Researcher: A valine marks the spot where a loop enters a helix on our target, a ComF family protein from Actinomycetota. We start from an 89-residue minibinder.

Target: MVSTSDGWCRDCVDRDLRFSSARSAFEYTGVTQELVAALKYGGQRQVAKIMAKTAAEAFMDLCGRVCPVAVTWVPSHSSVVRDRGYNQAELLARELTVRVRVSSPVELVRKTRKTAHQQALGREERARNLAGAFSTTAVHAELQSAGSVVLVDDVYTTGATASAVADAIRQGNGQEVHVFTYARALGEVPCFAD

Starting binder: NKDDEEEFEKLFSEIEKLGEEIVKGNGDSEEKIEKIEKIIKKIKKLRKDDDDDEAYIDAYELLIKILKKAKNKDDREKLEKIIIGLIKQ

A model of the two together, with the target as the first chain:
Amino acid sequence: MVSTSDGWCRDCVDRDLRFSSARSAFEYTGVTQELVAALKYGGQRQVAKIMAKTAAEAFMDLCGRVCPVAVTWVPSHSSVVRDRGYNQAELLARELTVRVRVSSPVELVRKTRKTAHQQALGREERARNLAGAFSTTAVHAELQSAGSVVLVDDVYTTGATASAVADAIRQGNGQEVHVFTYARALGEVPCFAD
Amino acid sequence: NKDDEEEFEKLFSEIEKLGEEIVKGNGDSEEKIEKIEKIIKKIKKLRKDDDDDEAYIDAYELLIKILKKAKNKDDREKLEKIIIGLIKQ
Repeated sequence: MVSTSDGWCRDCVDRDLRFSSARSAFEYTGVTQELVAALKYGGQRQVAKIMAKTAAEAFMDLCGRVCPVAVTWVPSHSSVVRDRGYNQAELLARELTVRVRVSSPVELVRKTRKTAHQQALGREERARNLAGAFSTTAVHAELQSAGSVVLVDDVYTTGATASAVADAIRQGNGQEVHVFTYARALGEVPCFAD
Repeated sequence: NKDDEEEFEKLFSEIEKLGEEIVKGNGDSEEKIEKIEKIIKKIKKLRKDDDDDEAYIDAYELLIKILKKAKNKDDREKLEKIIIGLIKQ
């Protein structure tokens, strides 16, 4: 298990990623896989609370380091929210901000296009799949120019989705984007907080 | 309910003590892990119908902390089974 000494993952530094850092609370194995799956299928507020409580220290440390002007989440397409009834990244973001007593998260980015499943795609193909999939909101337009934003998702894999969302945020107002996820999949990015 | 709160505190203290013994132990922890599972079942019965059940969330957090500190592979596997079983209920 490896985390970067400066809050940057090694892979993030060596890639053209649009976010400034990525921090994950856990490896995506065993119990953490079951929690993520339970959040995805059940949408239970209790599961989001468990995840937030166990990840709160890492999230608080990140927020203390970057002093974000806003916390946001990786959006789902409206059809996914309609079918499932919620966005798991939003649920997690809301419970995390409650636990560390920072301002409630706000929607800065909307997913306006469905994208193909990324599991079978290479890194460049993943970037092309995500091009133009995200647009900023009126809330983002009103946000303070410059400064830092914390972007929450449930699992970090390649960083492609986070990078696309970060790109949209940065091009609008020039904010730095720092990614926080509950879990990180092994073998892609050695960015792990134990 | 004040009586339930005192009961939860007693049950958490017992889990903490058993967890410390598992982390420090050089021997078979199976009996201690079974005791932890029984305590967790008690907590589940007591928390029934409570909205925003912080006691249940605290129990999960405590089990995850014990799992992270446990060095014996068999102990970790048994603890994982308990936690996963709770998630799936």

Modeller: All structures and binding effects here are computed, not measured in a laboratory. That valine is the target's V31. The binder's helix 4 lies against it and the target's E34 and L35, while helix 3 meets a stretch including the target's K49, I50 and K53. Each design is compared with the baseline, the best so far.

Researcher: What does I87G do to affinity for the target?

Modeller: It sharply reduces predicted affinity. The binder's I87, in helix 4, rests against the target's E34 and L35, and with glycine no reliable complex emerges. Glycine probably leaves a hole and loosens the helix.

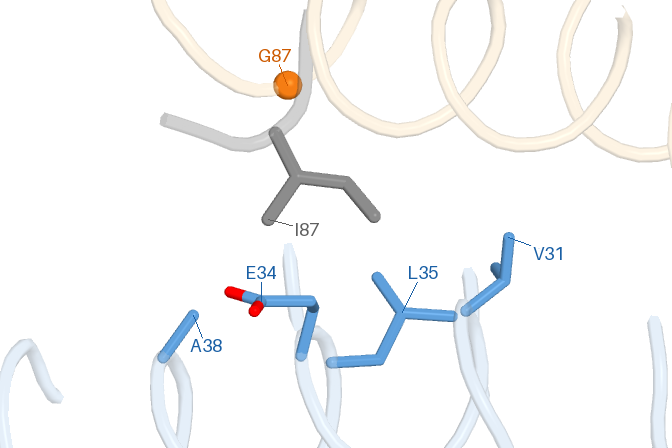
The I87G substitution near the target's V31, E34, L35 and A38, with the old side chain gray, the new orange and target residues blue. The close-ups each come from a single predicted structure, whose polar contacts are dashed; the text follows the consensus of the predictions, so the two can differ.

Researcher: Does the binder bind better with E80V+I83V?

Modeller: No, it is predicted to bind far worse. Both helix 4 residues touch the target's V31 in the baseline, and the variant has no dependable placement. This design cannot tell us which substitution is responsible.

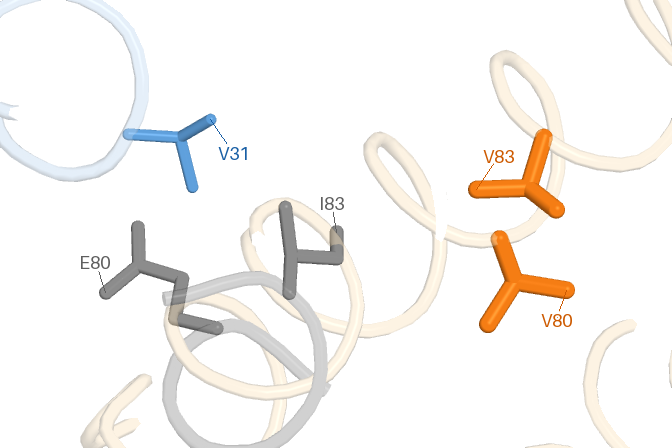
E80V+I83V laid onto the earlier pose, beside the target's V31.

Researcher: Following E80D alone, how does the binder compare with the baseline?

Modeller: It binds better in the model. Glutamate leans on the target's V31, whereas aspartate sits against the target's G30 and hydrogen-bonds to the V31 backbone. The shorter carboxylate seems suited to an exposed backbone amide at the helix start. The binder's I64 and L67 also gain contact with V31, and its I84 with G30. E80D joins the baseline.

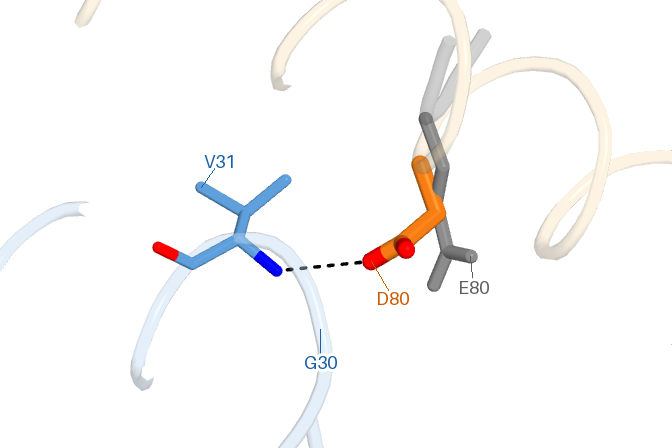
E80D beside the target's G30 and V31.

Researcher: In what direction, if any, would I83V by itself move binding?

Modeller: Steeply downward, by prediction. The binder's I83 presses on the target's V31, and valine yields no trustworthy pose. It is only a carbon smaller, which suggests that this hydrophobic contact needs isoleucine's full reach.

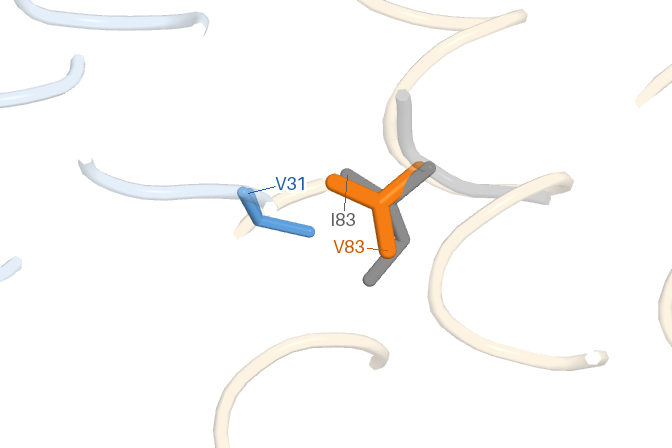
I83V beside the target's V31.

Researcher: What does D51F+I83V do to affinity?

Modeller: It greatly lowers computed affinity. The binder's loop residue D51 only grazes the target's Q46, while I83 covers the target's V31, and the variant finds no convincing fit. I83V is damaging enough alone, so we learn only that phenylalanine does not rescue it.

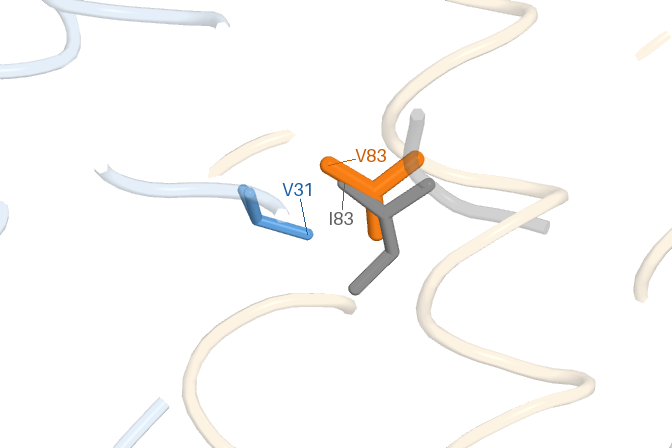
The I83V substitution of this pair, with the target's V31.

Researcher: Is binding better with D80F?

Modeller: No, the prediction is much worse, with no reliable complex. Phenylalanine cannot make aspartate's hydrogen bond to the target's V31 backbone, and its ring may be too bulky beside the target's G30.

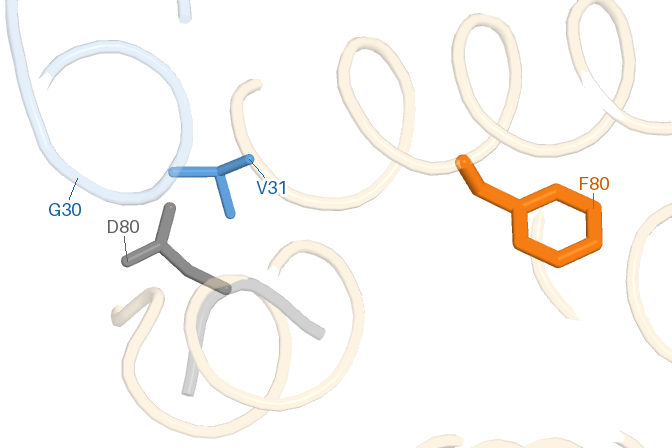
D80F laid onto the earlier pose, near the target's G30 and V31.

Researcher: Following E61Q, how does the binder compare?

Modeller: It is expected to bind far worse than the baseline. The binder's E61, in helix 3, lies against the target's K53 and T54 and forms a salt bridge with K53. Glutamine has nearly the same shape but gives no dependable pose, so negative charge probably matters beside this basic stretch.

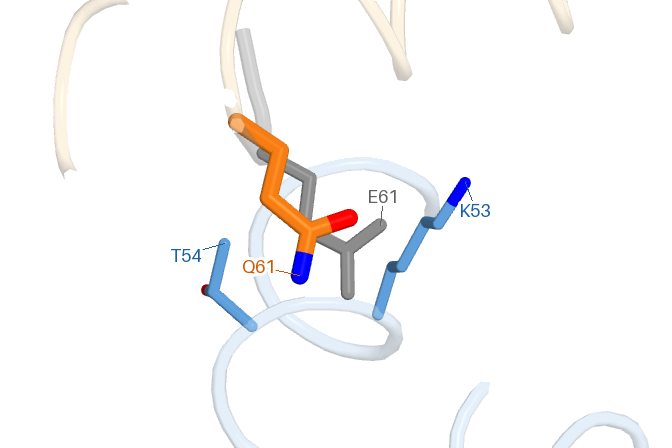
E61Q beside the target's K53 and T54.

Researcher: Which way would E61I+I87M move binding?

Modeller: Far downward in the model, with no credible placement. Isoleucine removes the charge facing the target's K53, and methionine puts a flexible chain where a branched one meets the target's E34 and L35. Either could be responsible.

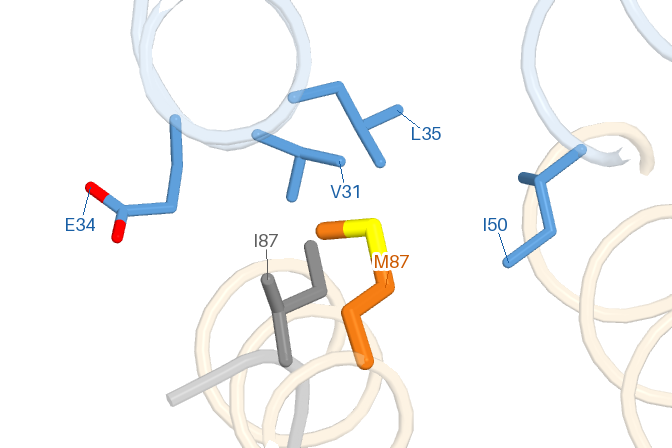
The I87M substitution laid onto the earlier pose, among the target's V31, E34, L35 and I50.

Researcher: What does E61Q+I84F do to affinity?

Modeller: Predicted affinity falls steeply. The binder's I84, in helix 4, touches the target's G30, V31 and E34, but the variant has no reliable pose to compare. E61Q already has that effect alone, so phenylalanine's own contribution stays unknown.

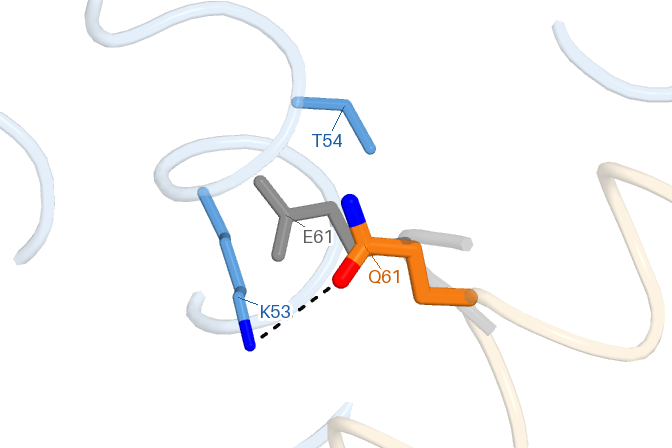
The E61Q substitution of this pair, with the target's K53 and T54.

Researcher: Does the binder do better with D58E?

Modeller: No, its modelled binding is far worse. The binder's D58, in helix 3, forms a salt bridge with the target's K53. Glutamate keeps the charge, yet no convincing complex forms. Its extra length may misplace the carboxylate, though no contacts are available to confirm that.

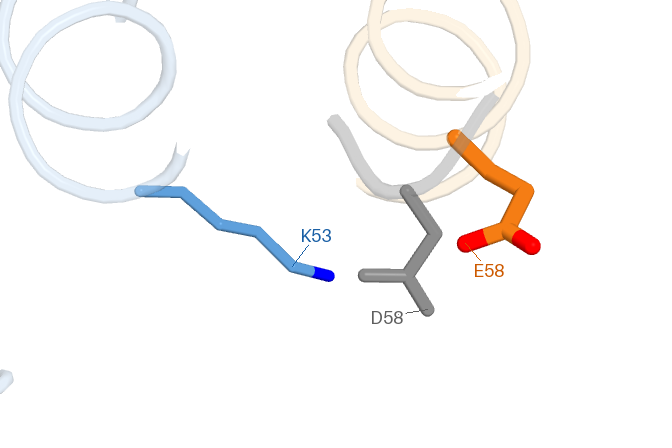
D58E beside the target's K53.

Researcher: Following K88R, how does binding compare with the baseline?

Modeller: It is predicted to be better. This lysine, near the end of helix 4, forms a salt bridge with the target's E34 in the starting design but merely rests against it in the baseline. Arginine does both, perhaps because its broad guanidinium group reaches the carboxylate more readily. K88R is carried forward.

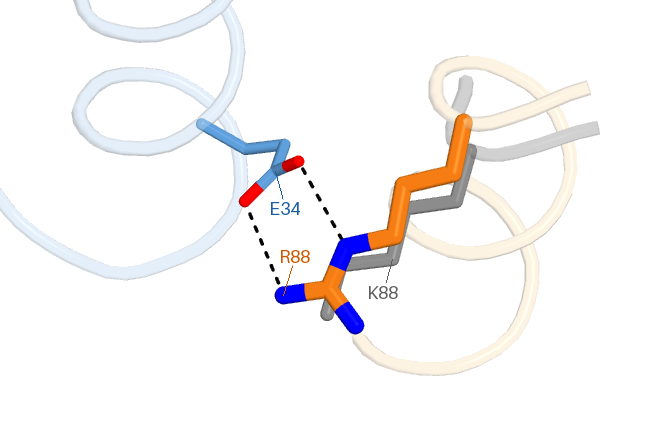
K88R beside the target's E34.

Researcher: In what direction would D3E move binding?

Modeller: Sharply downward, according to the prediction. Neither residue at this helix 1 position makes steady contact with the target. The binder's D80 loses its contact with the target's G30, and the binder's K68 gains one with the target's F26. Those shifts do not clearly explain so large a drop.

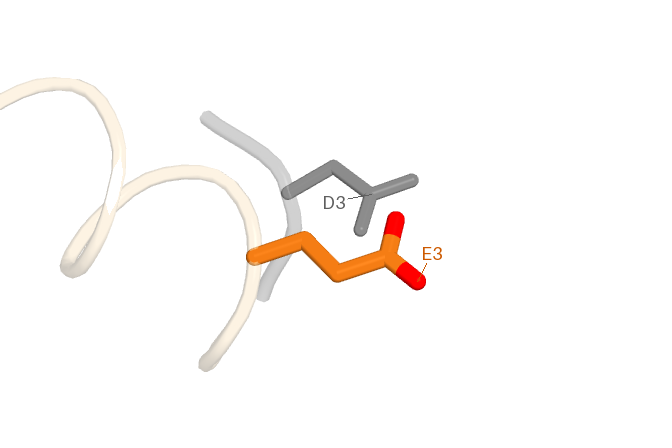
D3E with the old binder laid onto the new pose, and no target residue close enough to draw.

Researcher: What does I57V+E61D do to affinity?

Modeller: It raises computed affinity. Both helix 3 side chains get shorter. Valine keeps isoleucine's contacts with the target's K49, I50 and K53. Aspartate still touches the target's K53 and T54, but the salt bridge to K53 disappears, as does the one from the binder's E54. The contacts therefore do not explain the gain, and neither substitution can take sole credit. Position 61 stays acidic, so its charge may count for more than that particular bridge. Both substitutions enter the baseline.

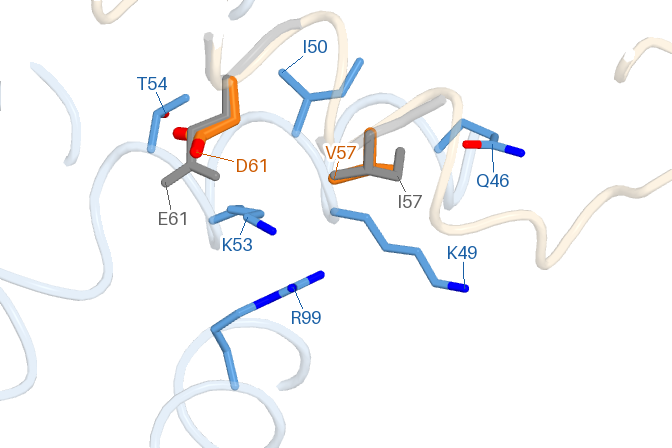
I57V+E61D facing the target's Q46, K49, I50, K53, T54 and R99.

Researcher: Is binding better with E31Q?

Modeller: No, it is predicted to be about the same. The binder's position 31, in helix 2, has no lasting target contact with either side chain, so its charge appears to matter little. The baseline stands.

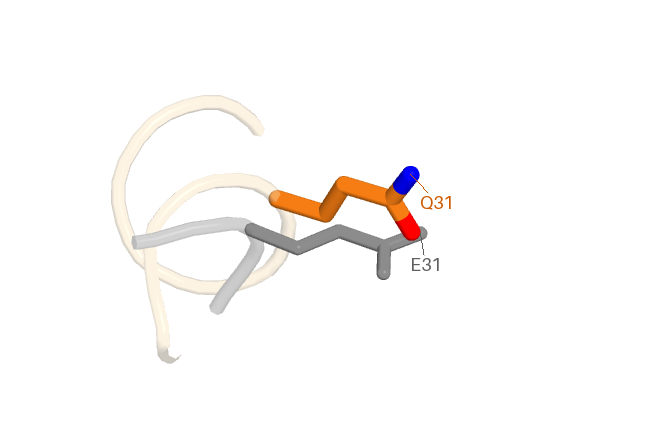
E31Q, with no target residue near enough to draw.

Researcher: Following D80E+R88T, how does the binder compare?

Modeller: It binds far worse in the model. Glutamate returns to leaning on the target's V31, without the backbone hydrogen bond or the G30 contact. Threonine only brushes the target's E34, where arginine makes a salt bridge. The binder's I64 also leaves V31, its I84 leaves G30, and its D52 loses a salt bridge to the target's K49. Both substitutions plausibly contribute, in unknown shares.

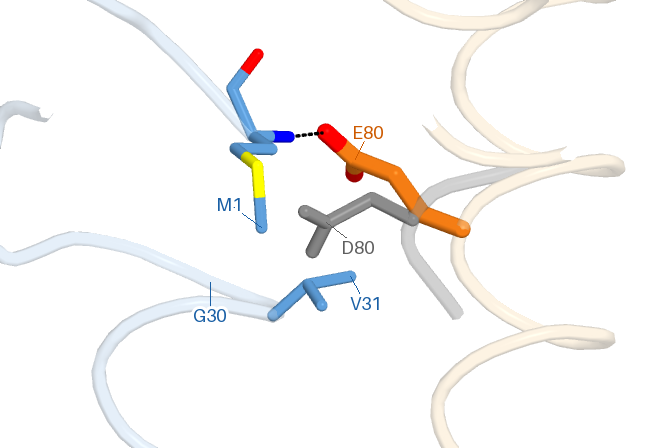
The D80E substitution near the target's M1, G30 and V31.

Researcher: Which way would E7K move binding?

Modeller: Neither way, as predicted binding stays roughly put. Neither glutamate nor lysine at this helix 1 position steadily touches the target, which may be why reversing the charge is tolerated. The baseline is unchanged.

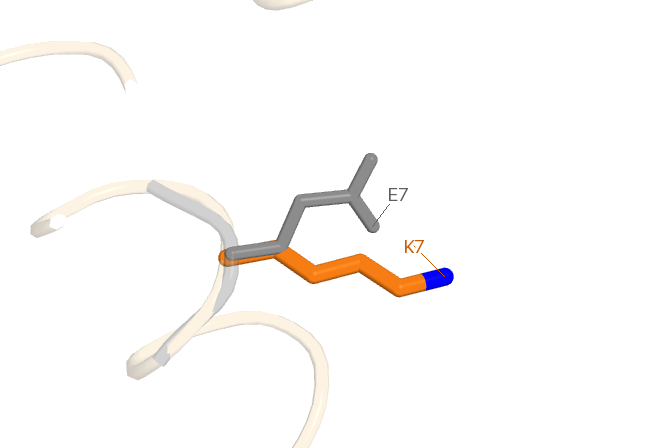
E7K, with no target residue within drawing range.

Researcher: Which design is best overall?

Modeller: The one carrying I57V+E61D+E80D+K88R. It is predicted to bind far better than the start, with a confidently modelled interface.

Final binder: NKDDEEEFEKLFSEIEKLGEEIVKGNGDSEEKIEKIEKIIKKIKKLRKDDDDDEAYVDAYDLLIKILKKAKNKDDREKLDKIIIGLIRQ

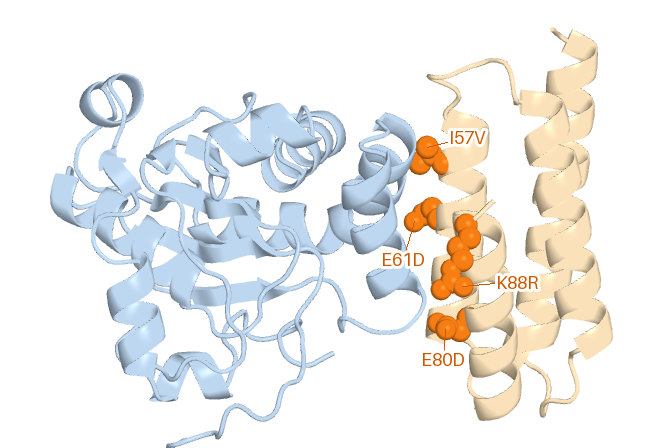
The final complex, with the target pale blue, the binder pale orange and side chains that differ from the start as orange spheres.

Researcher: What does this target want from a binder?

Modeller: The predictions favor hydrophobic cover around the target's V31 and L35, supplied by the binder's I64, L67, I83, I84 and I87. At the edges of that patch, they favor aspartate at binder position 80 for the V31 backbone and arginine at 88 for the target's E34.

Along the target's basic stretch, they favor the binder's V57 and Y60 against the target's I50, with acidic residues around them. The binder's D52, E54 and D58 pair with the target's K49, R99 and K53 respectively, and its D61 sits against K53 and T54.

They argue against shrinking the binder's I83 or I87, putting a bulky ring at 80, neutralizing 61 or lengthening D58. Positions off the interface can be tolerant in the model, but D3E shows that this cannot be assumed.